Tuning a nanobody against a NIPSNAP domain protein

The surface this nanobody covers is made of short stretches of strand, the loops beside them and a little helix, with a mix of hydrophobic, polar and acidic side chains. It belongs to a NIPSNAP domain-containing protein from Bacillales.

Target sequence: MVYRVRTYEIIPDVLPQFNHFFHEYLLPNQIRFGAVLIGRWVNMGRTKITAIWKYESMDHLKQIEKSIKETSLHQIAQSYRKTIEPLFISTHEEYWNMTGSYNGEGDVK

Starting nanobody (a VHH of 115 residues): QVQLQESGGGLVQAGGSLRLSCAASGSISDDANVTWYRQAPGKQREWVATMFKGGKLRYASSVEGRFTLSRDNAKNTVYLQMNSLKPEDTAVYYCNLYQDGDRYWGQGTQVTVSS

A model of the two together, with the target as the first chain:
Amino acid sequence: MVYRVRTYEIIPDVLPQFNHFFHEYLLPNQIRFGAVLIGRWVNMGRTKITAIWKYESMDHLKQIEKSIKETSLHQIAQSYRKTIEPLFISTHEEYWNMTGSYNGEGDVK
Amino acid sequence: QVQLQESGGGLVQAGGSLRLSCAASGSISDDANVTWYRQAPGKQREWVATMFKGGKLRYASSVEGRFTLSRDNAKNTVYLQMNSLKPEDTAVYYCNLYQDGDRYWGQGTQVTVSS
Repeated sequence: MVYRVRTYEIIPDVLPQFNHFFHEYLLPNQIRFGAVLIGRWVNMGRTKITAIWKYESMDHLKQIEKSIKETSLHQIAQSYRKTIEPLFISTHEEYWNMTGSYNGEGDVK
Repeated sequence: QVQLQESGGGLVQAGGSLRLSCAASGSISDDANVTWYRQAPGKQREWVATMFKGGKLRYASSVEGRFTLSRDNAKNTVYLQMNSLKPEDTAVYYCNLYQDGDRYWGQGTQVTVSS
């Protein structure tokens, strides 16, 4: 199991547009191909969004991304994104493992 | 390995103007975002303005109409022209470059606006 932790520094007034884009155009494709959203949060000041995704492996993540690029929704999403950009100032992502077992297991389901 | 250096800060009376410079040690990519932040004592760092890729400009509502971003690619420098300054604009101003997935920070320059 691998966890992708991606943080965006956002322009304060674009949060509704970014949320709409995520929920309507990005999330459905990720779920369709087997990605699991652990959560997506905004900080109290509305300057950062953090999303955590769970994948079976780095190879699974790469296969999902490849499959998404072949969909009509991806093409529509790319076109829509251009009409609402910019959405963020910067982004950073890391890949993490769980630190231990929480219910007698070494990884999170 | 990009280094950034801010300059142009100082003391100015309310209603006055300053121009801040953010000079980069190397080329600023056309795909880079160049951002000014500010931080007043005891407060959190605040976003001020960003020049996005393609030259698109965005400003915080508190400074829009008073502050203007510009760029001189020959000098690898981004400018923040600050007009109609208010005491509330008093802060350390930081330049930030987001380029090729990396963030680079300058040391900051002090701006003090007296009433």

All structures and binding outcomes here are computed predictions, not measurements. Residues are numbered sequentially along each chain, without an antibody numbering scheme. Each variant makes one or more swaps in the best design so far, called the reference, and is compared with it.

Variant 1. Assume T35L+F52A is introduced. Is binding predicted to drop? Prediction: yes, steeply. In the reference, the binder's Thr35 in CDR1 only grazes target Ile89, while Phe52 in CDR2 rests against target Ile11, Pro86 and Ile89. The variant cannot be placed on the target with confidence. Taking an aromatic ring off that hydrophobic patch is a plausible cause, but the larger leucine may also contribute.

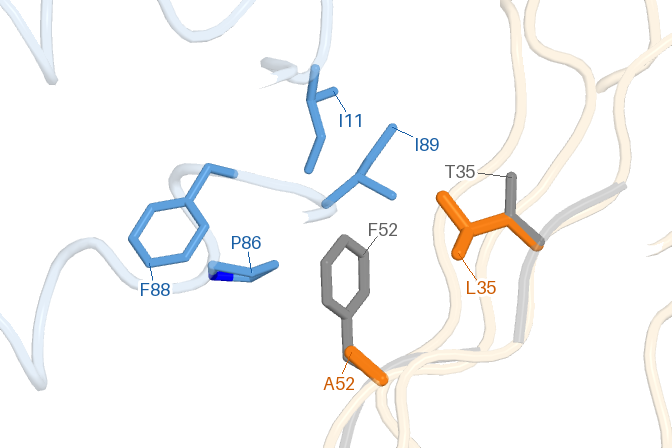
T35L+F52A laid onto the reference pose, with old side chains in gray, new ones in orange, and target Ile11, Pro86, Phe88 and Ile89 in blue. The close-ups each come from a single predicted structure, whose polar contacts are dashed; the text follows the consensus of the predictions, so the two can differ.

Variant 2. If we introduce Q99E, should we expect the binder to improve? Prediction: no, expect no meaningful change. Neither glutamine nor glutamate at this CDR3 position keeps a steady contact with the target. Next door, the binder's Tyr98 trades its hydrogen bond to the backbone of target Thr91 for another to the same residue. The starting design remains the reference.

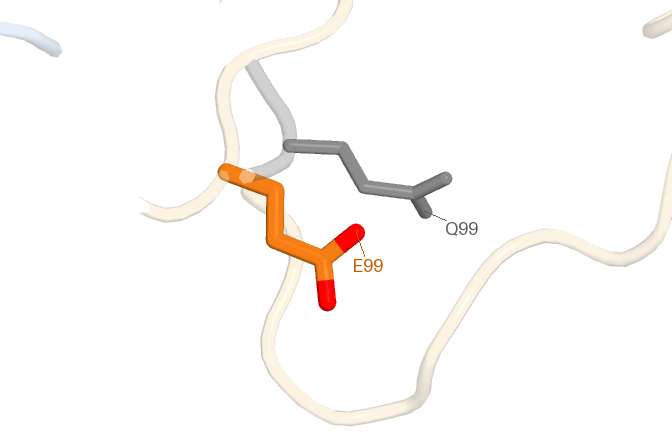
Q99E, with no target residue close enough to be drawn.

Variant 3. What would you expect R58G to do to the strength of binding, if anything? Prediction: probably weaken it a great deal. Arg58 in CDR2 lies against target Ile11 and forms a salt bridge with target Asp13. Arginine suits such a spot, having a hydrocarbon stem and a positive tip. Glycine offers neither and may also loosen the backbone, and the variant has no reliable pose.

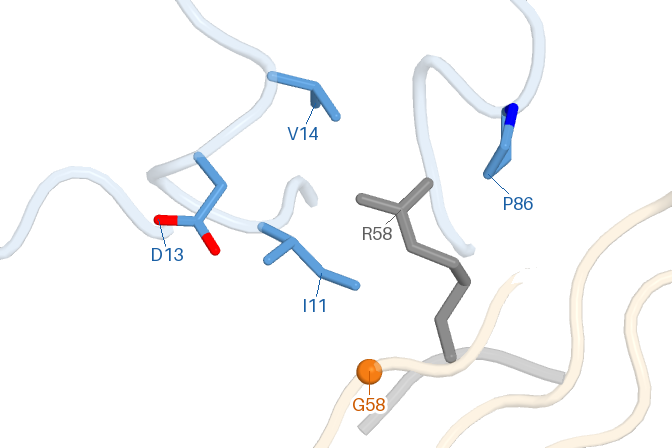
R58G beside target Ile11, Asp13, Val14 and Pro86.

Variant 4. Does the Y98V variant bind less or more avidly than the reference? Prediction: far less avidly. Tyr98 in CDR3 leans on target Ser90 and hydrogen-bonds to the backbone of target Thr91. With valine, no convincing complex emerges. Its short, branched side chain has no hydroxyl and probably cannot reach across to the target strand.

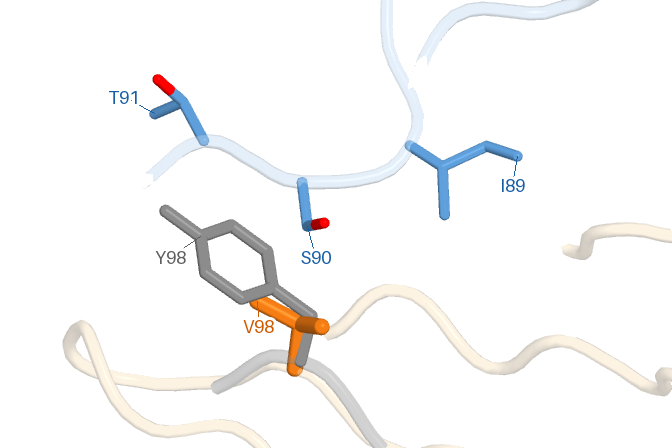
Y98V laid onto the reference pose, with target Ile89, Ser90 and Thr91.

Variant 5. How does binding shift, if at all, with K56R+R103N? Prediction: it shifts upward. In CDR2, Arg56 does what lysine did, touching target Pro86 and hydrogen-bonding to the backbone of target Glu85. In CDR3, Arg103's salt bridge with target Glu9 and packing against Ser90 give way to a hydrogen bond from Asn103 to the backbone of target Thr91. The binder's framework adjusts too: Tyr37 lets go of Glu9, and Arg45 pairs with it. Tyr98 changes its bond to Thr91 as in variant 2. The contacts change more around position 103, but neither swap is tested alone, so neither can take the credit. Both are carried into the new reference.

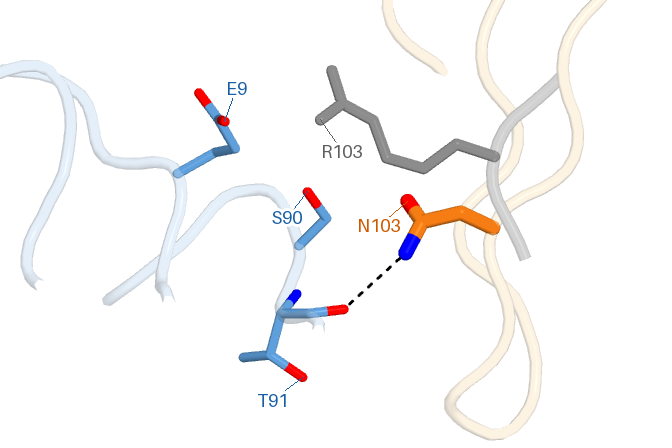
R103N with target Glu9, Ser90 and Thr91.

Variant 6. Is the nanobody a worse binder than the reference after F52V+R58F? Prediction: yes, much worse. Valine shrinks the CDR2 side chain that covers target Ile11, Pro86 and Ile89. Phenylalanine at 58 could in principle still touch Ile11, but cannot replace arginine's salt bridge with target Asp13. The model gives no dependable pose, and either swap or both could be responsible.

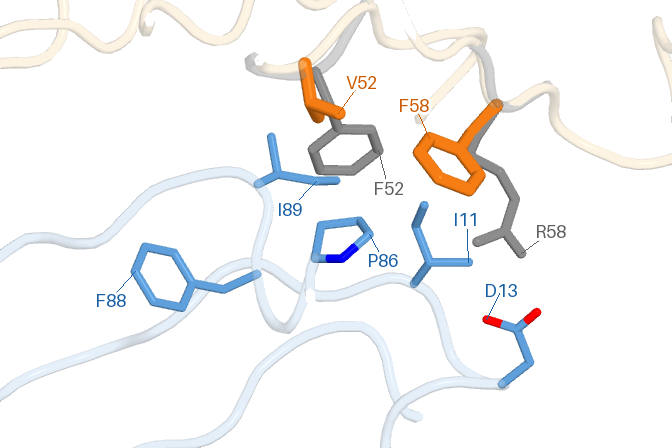
F52V+R58F laid onto the reference pose, with target Ile11, Asp13, Pro86 and Ile89.

Variant 7. Assume N33Y is introduced. Is binding predicted to drop? Prediction: yes, sharply. Asn33 in CDR1 hydrogen-bonds to the backbone of target Ile89, and with tyrosine there the binder's placement becomes uncertain. A bond to backbone needs the right distance and angle, which a compact amide probably meets and a long aromatic side chain does not.

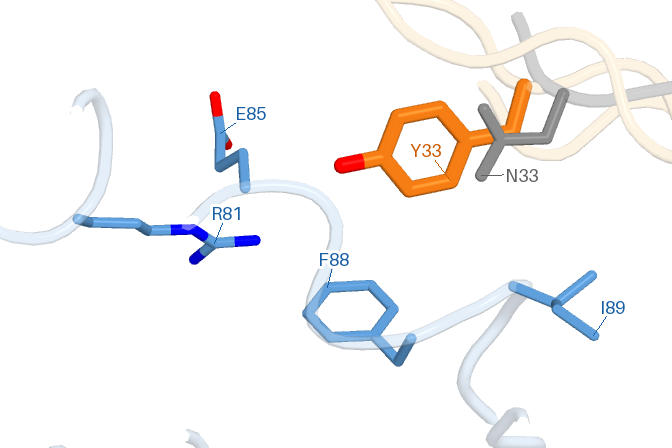
N33Y near target Arg81, Glu85, Phe88 and Ile89.

Variant 8. If we introduce K53G, should we expect the binder to improve? Prediction: yes, improvement expected. Lys53 in CDR2 has a salt bridge with target Glu85, whereas glycine makes no lasting contact. Other binder residues take over. Arg56 exchanges its backbone hydrogen bond for packing and a salt bridge with Glu85, and Arg58 pairs with that glutamate as well. Removing the lysine may free Glu85 for better-placed partners, or glycine may let the loop turn more easily. K53G joins the reference.

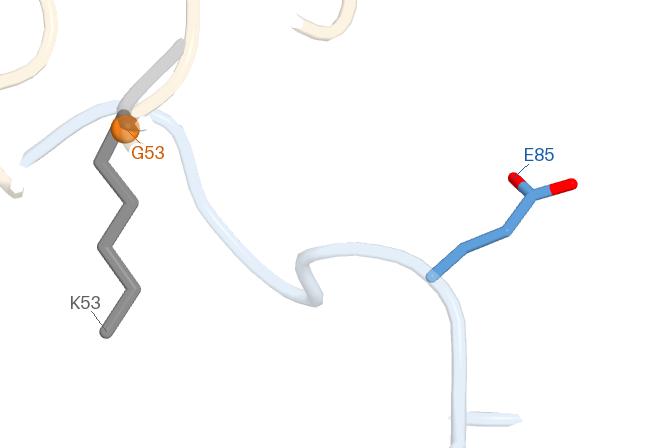
K53G beside target Glu85.

Variant 9. What would you expect R58S to do to the strength of binding? Prediction: probably weaken it. The binder's Arg58 now pairs with target Asp13 and Glu85 while lying against Ile11. Serine loses the salt bridges and only brushes Ile11. It seems to lack both the length and the charge that this acidic part of the site favors.

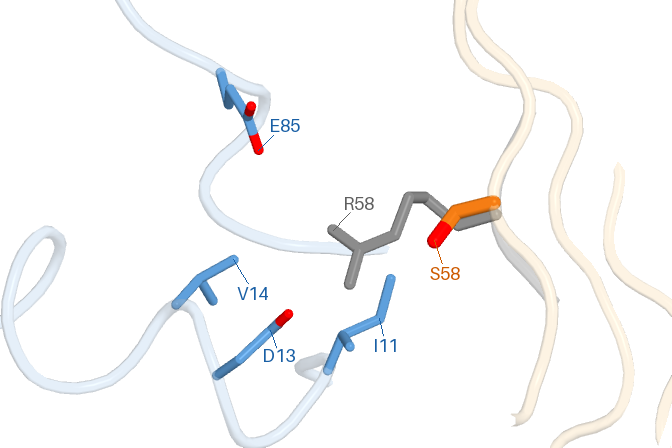
R58S with target Ile11, Asp13, Val14 and Glu85.

Variant 10. Does the N103Y variant bind less or more avidly than the reference? Prediction: much less avidly. The binder's Asn103 hydrogen-bonds to the backbone of target Thr91, and the tyrosine variant yields no trustworthy pose. Size alone is an incomplete explanation, since the starting design accommodates a long arginine here. The rigid ring may be the wrong shape for this place beside the strand.

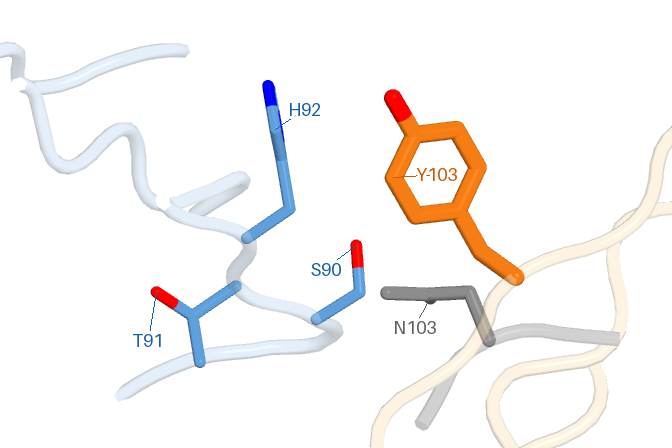
N103Y near target Ser90, Thr91 and His92.

Variant 11. How does binding shift, if at all, with F52T? Prediction: it shifts far downward. Here the binder's Phe52 changes alone, and that is enough to leave the complex without a well-defined pose. Small, partly polar threonine presumably cannot cover target Ile11, Pro86 and Ile89 as a broad ring does. The same reasoning fits the earlier pairs containing alanine or valine at this position.

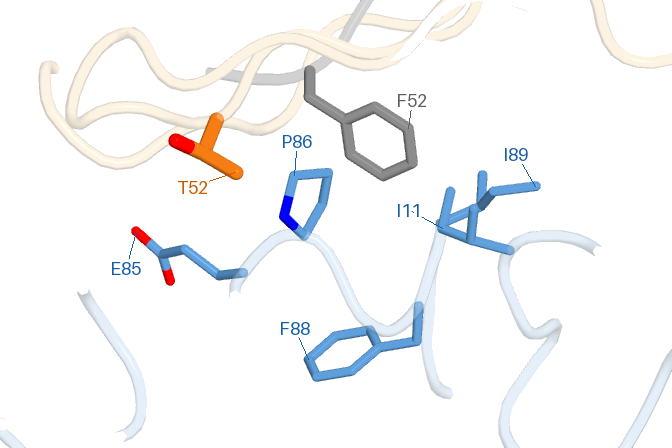
F52T with target Ile11, Glu85, Pro86, Phe88 and Ile89.

Variant 12. Is the nanobody a worse binder than the reference after N33I? Prediction: yes, far worse. Isoleucine at binder position 33 still touches target Ile89, but its side chain cannot make asparagine's hydrogen bond to the backbone. Matching one hydrophobic residue with another looks attractive, yet what this position seems to need from Ile89 is its polar main chain.

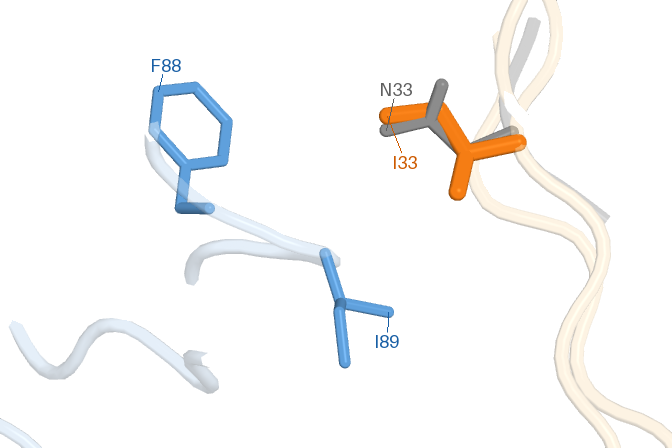
N33I beside target Phe88 and Ile89.

Variant 13. Assume Y98T is introduced. Is binding predicted to drop? Prediction: yes, by a wide margin. In this reference, the binder's Tyr98 lies along target Phe88, Ser90 and Thr91 and hydrogen-bonds to the last. The threonine variant cannot be positioned reliably. It keeps a hydroxyl but is as short as the valine tried earlier, suggesting that the ring's reach and surface matter.

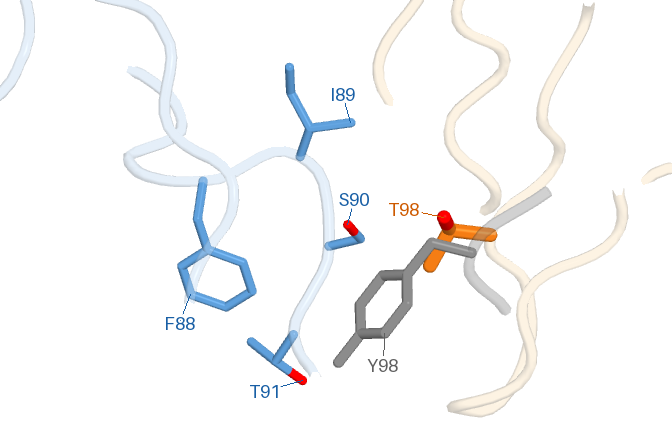
Y98T with target Phe88, Ile89, Ser90 and Thr91.

Variant 14. If we introduce R56L+N103H, should we expect the binder to improve? Prediction: no, expect a large decline. The binder's Arg56 sits against target Glu85 and Pro86, with a salt bridge to Glu85 that leucine cannot form. Histidine can make hydrogen bonds, but may not meet the backbone of target Thr91 as Asn103 does. With no credible pose and both swaps made together, their effects cannot be separated.

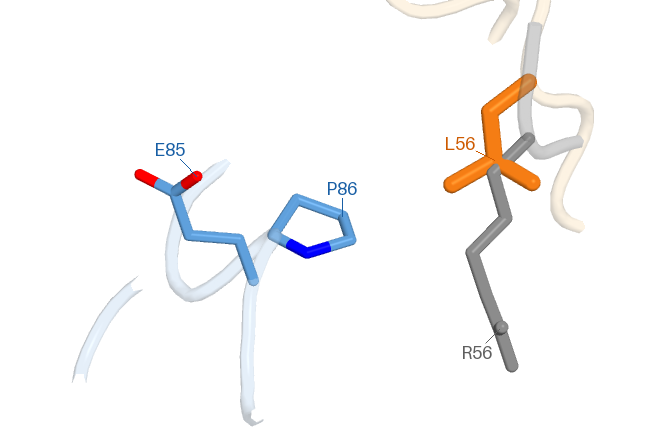
R56L beside target Glu85 and Pro86.

Variant 15. What would you expect Q99E to do to binding in the current reference? Prediction: probably strengthen it. Binder position 99 again has no steady target contact before or after, and elsewhere Arg58 loses its salt bridge with target Glu85. The contacts do not explain the gain. The same swap is neutral in the starting design, so its effect may depend on the swaps made since. Q99E is carried forward.

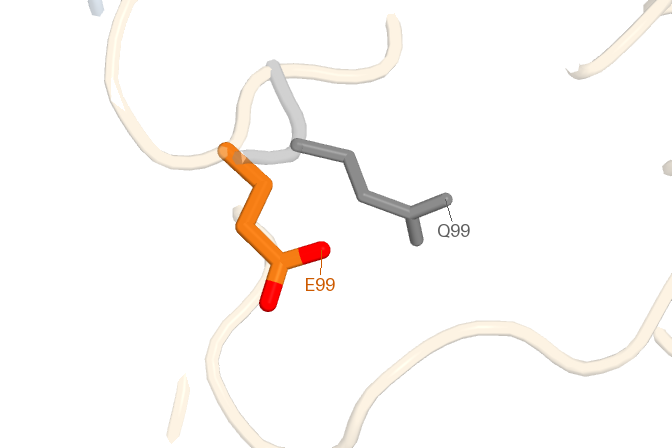
Q99E, with no target residue near enough to appear.

Variant 16. Does the N33I+F52V variant bind less or more avidly than the reference? Prediction: far less avidly. The binder shifts on the target. Ile33 touches target Phe88 and Ile89 without the backbone hydrogen bond, and Val52 meets target Glu85 and Pro86 but misses Ile11 and Ile89. The binder's Tyr37, Thr50 and Arg58 gain packing against target Ile89, Pro86 and Val14, respectively. Meanwhile Arg58 loses target Asp13, Tyr98 leaves target Phe88, and Asn103 loses its bond to target Thr91. The new packing apparently cannot make up for these losses.

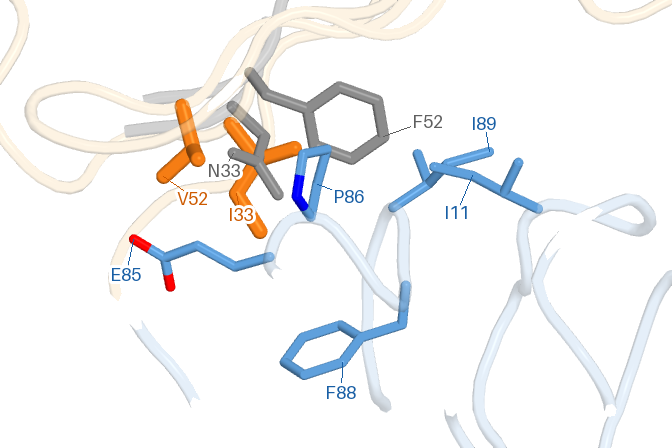
N33I+F52V with target Ile11, Glu85, Pro86, Phe88 and Ile89.

Variant 17. How does binding shift, if at all, with R58N? Prediction: it shifts downward. Asparagine keeps the contact with target Ile11 but loses the salt bridge with Asp13. The binder's Arg45 gains a salt bridge with target Glu9, while coming close to the like charge of target Lys48. Together with the glycine and serine results, this suggests that arginine's charge matters at 58, beyond its packing.

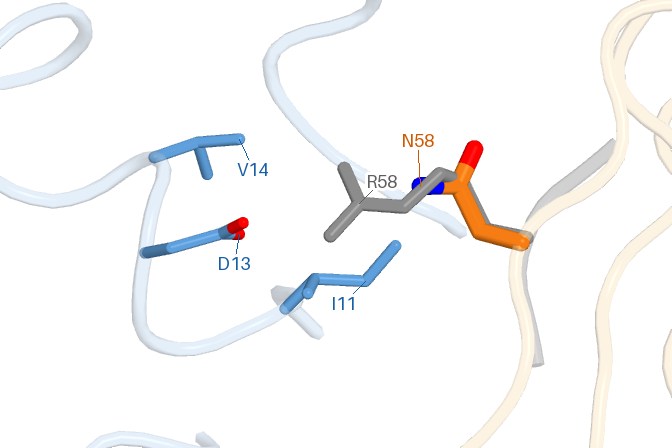
R58N near target Ile11, Asp13 and Val14.

Variant 18. Is the nanobody a worse binder than the reference after N33K+F52T? Prediction: yes, much worse. The swaps remove the amide that bonds to the backbone of target Ile89 and the ring that covers target Ile11, Pro86 and Ile89. No clear pose remains. F52T is already very damaging alone in an earlier reference, so this says little about lysine at 33.

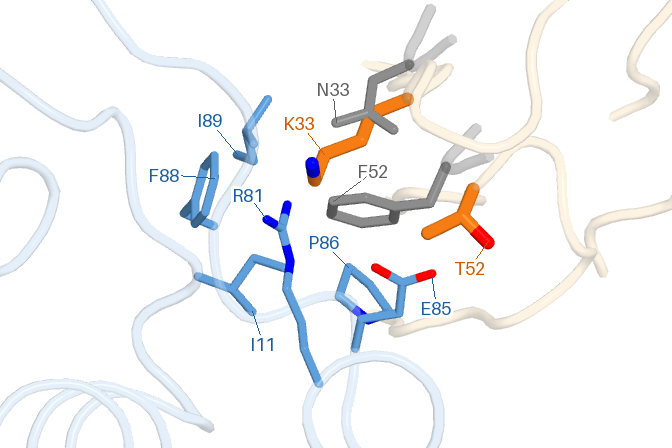
N33K+F52T with target Ile11, Arg81, Glu85, Pro86, Phe88 and Ile89.

The best design overall is variant 15, which carries K53G+K56R+Q99E+R103N. It is predicted to bind far better than the starting nanobody, and its interface is modelled with confidence.

Final sequence: QVQLQESGGGLVQAGGSLRLSCAASGSISDDANVTWYRQAPGKQREWVATMFGGGRLRYASSVEGRFTLSRDNAKNTVYLQMNSLKPEDTAVYYCNLYEDGDNYWGQGTQVTVSS

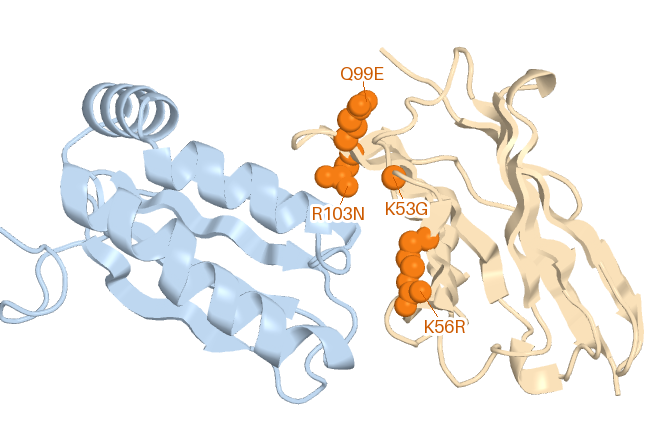
The whole final complex, with the target in pale blue, the binder in pale orange and the side chains that differ from the start as orange spheres.

What does this target want from a binder? The predictions favor aromatic cover for its hydrophobic patch of Ile11, Pro86 and Ile89. The binder's Phe52 supplies this, alongside framework Trp47 and with Thr35 also against Ile89. Along the neighboring strand they favor Tyr98, which spans target Phe88, Ser90 and Thr91, and compact amides at binder positions 33 and 103 to hydrogen-bond with the backbone of target Ile89 and Thr91.

For the acidic residues, the predictions favor long, positive side chains: Arg58 for target Asp13 and, though never tested alone, Arg56 for target Glu85. They also prefer glycine to lysine at binder position 53 and, with the other swaps in place, glutamate at 99, although neither holds the target directly. The changes to avoid are shrinking the rings at 52 or 98, replacing the arginine at 58, putting tyrosine at 33 or 103, and trading the backbone hydrogen bond at 33 for hydrophobic contact.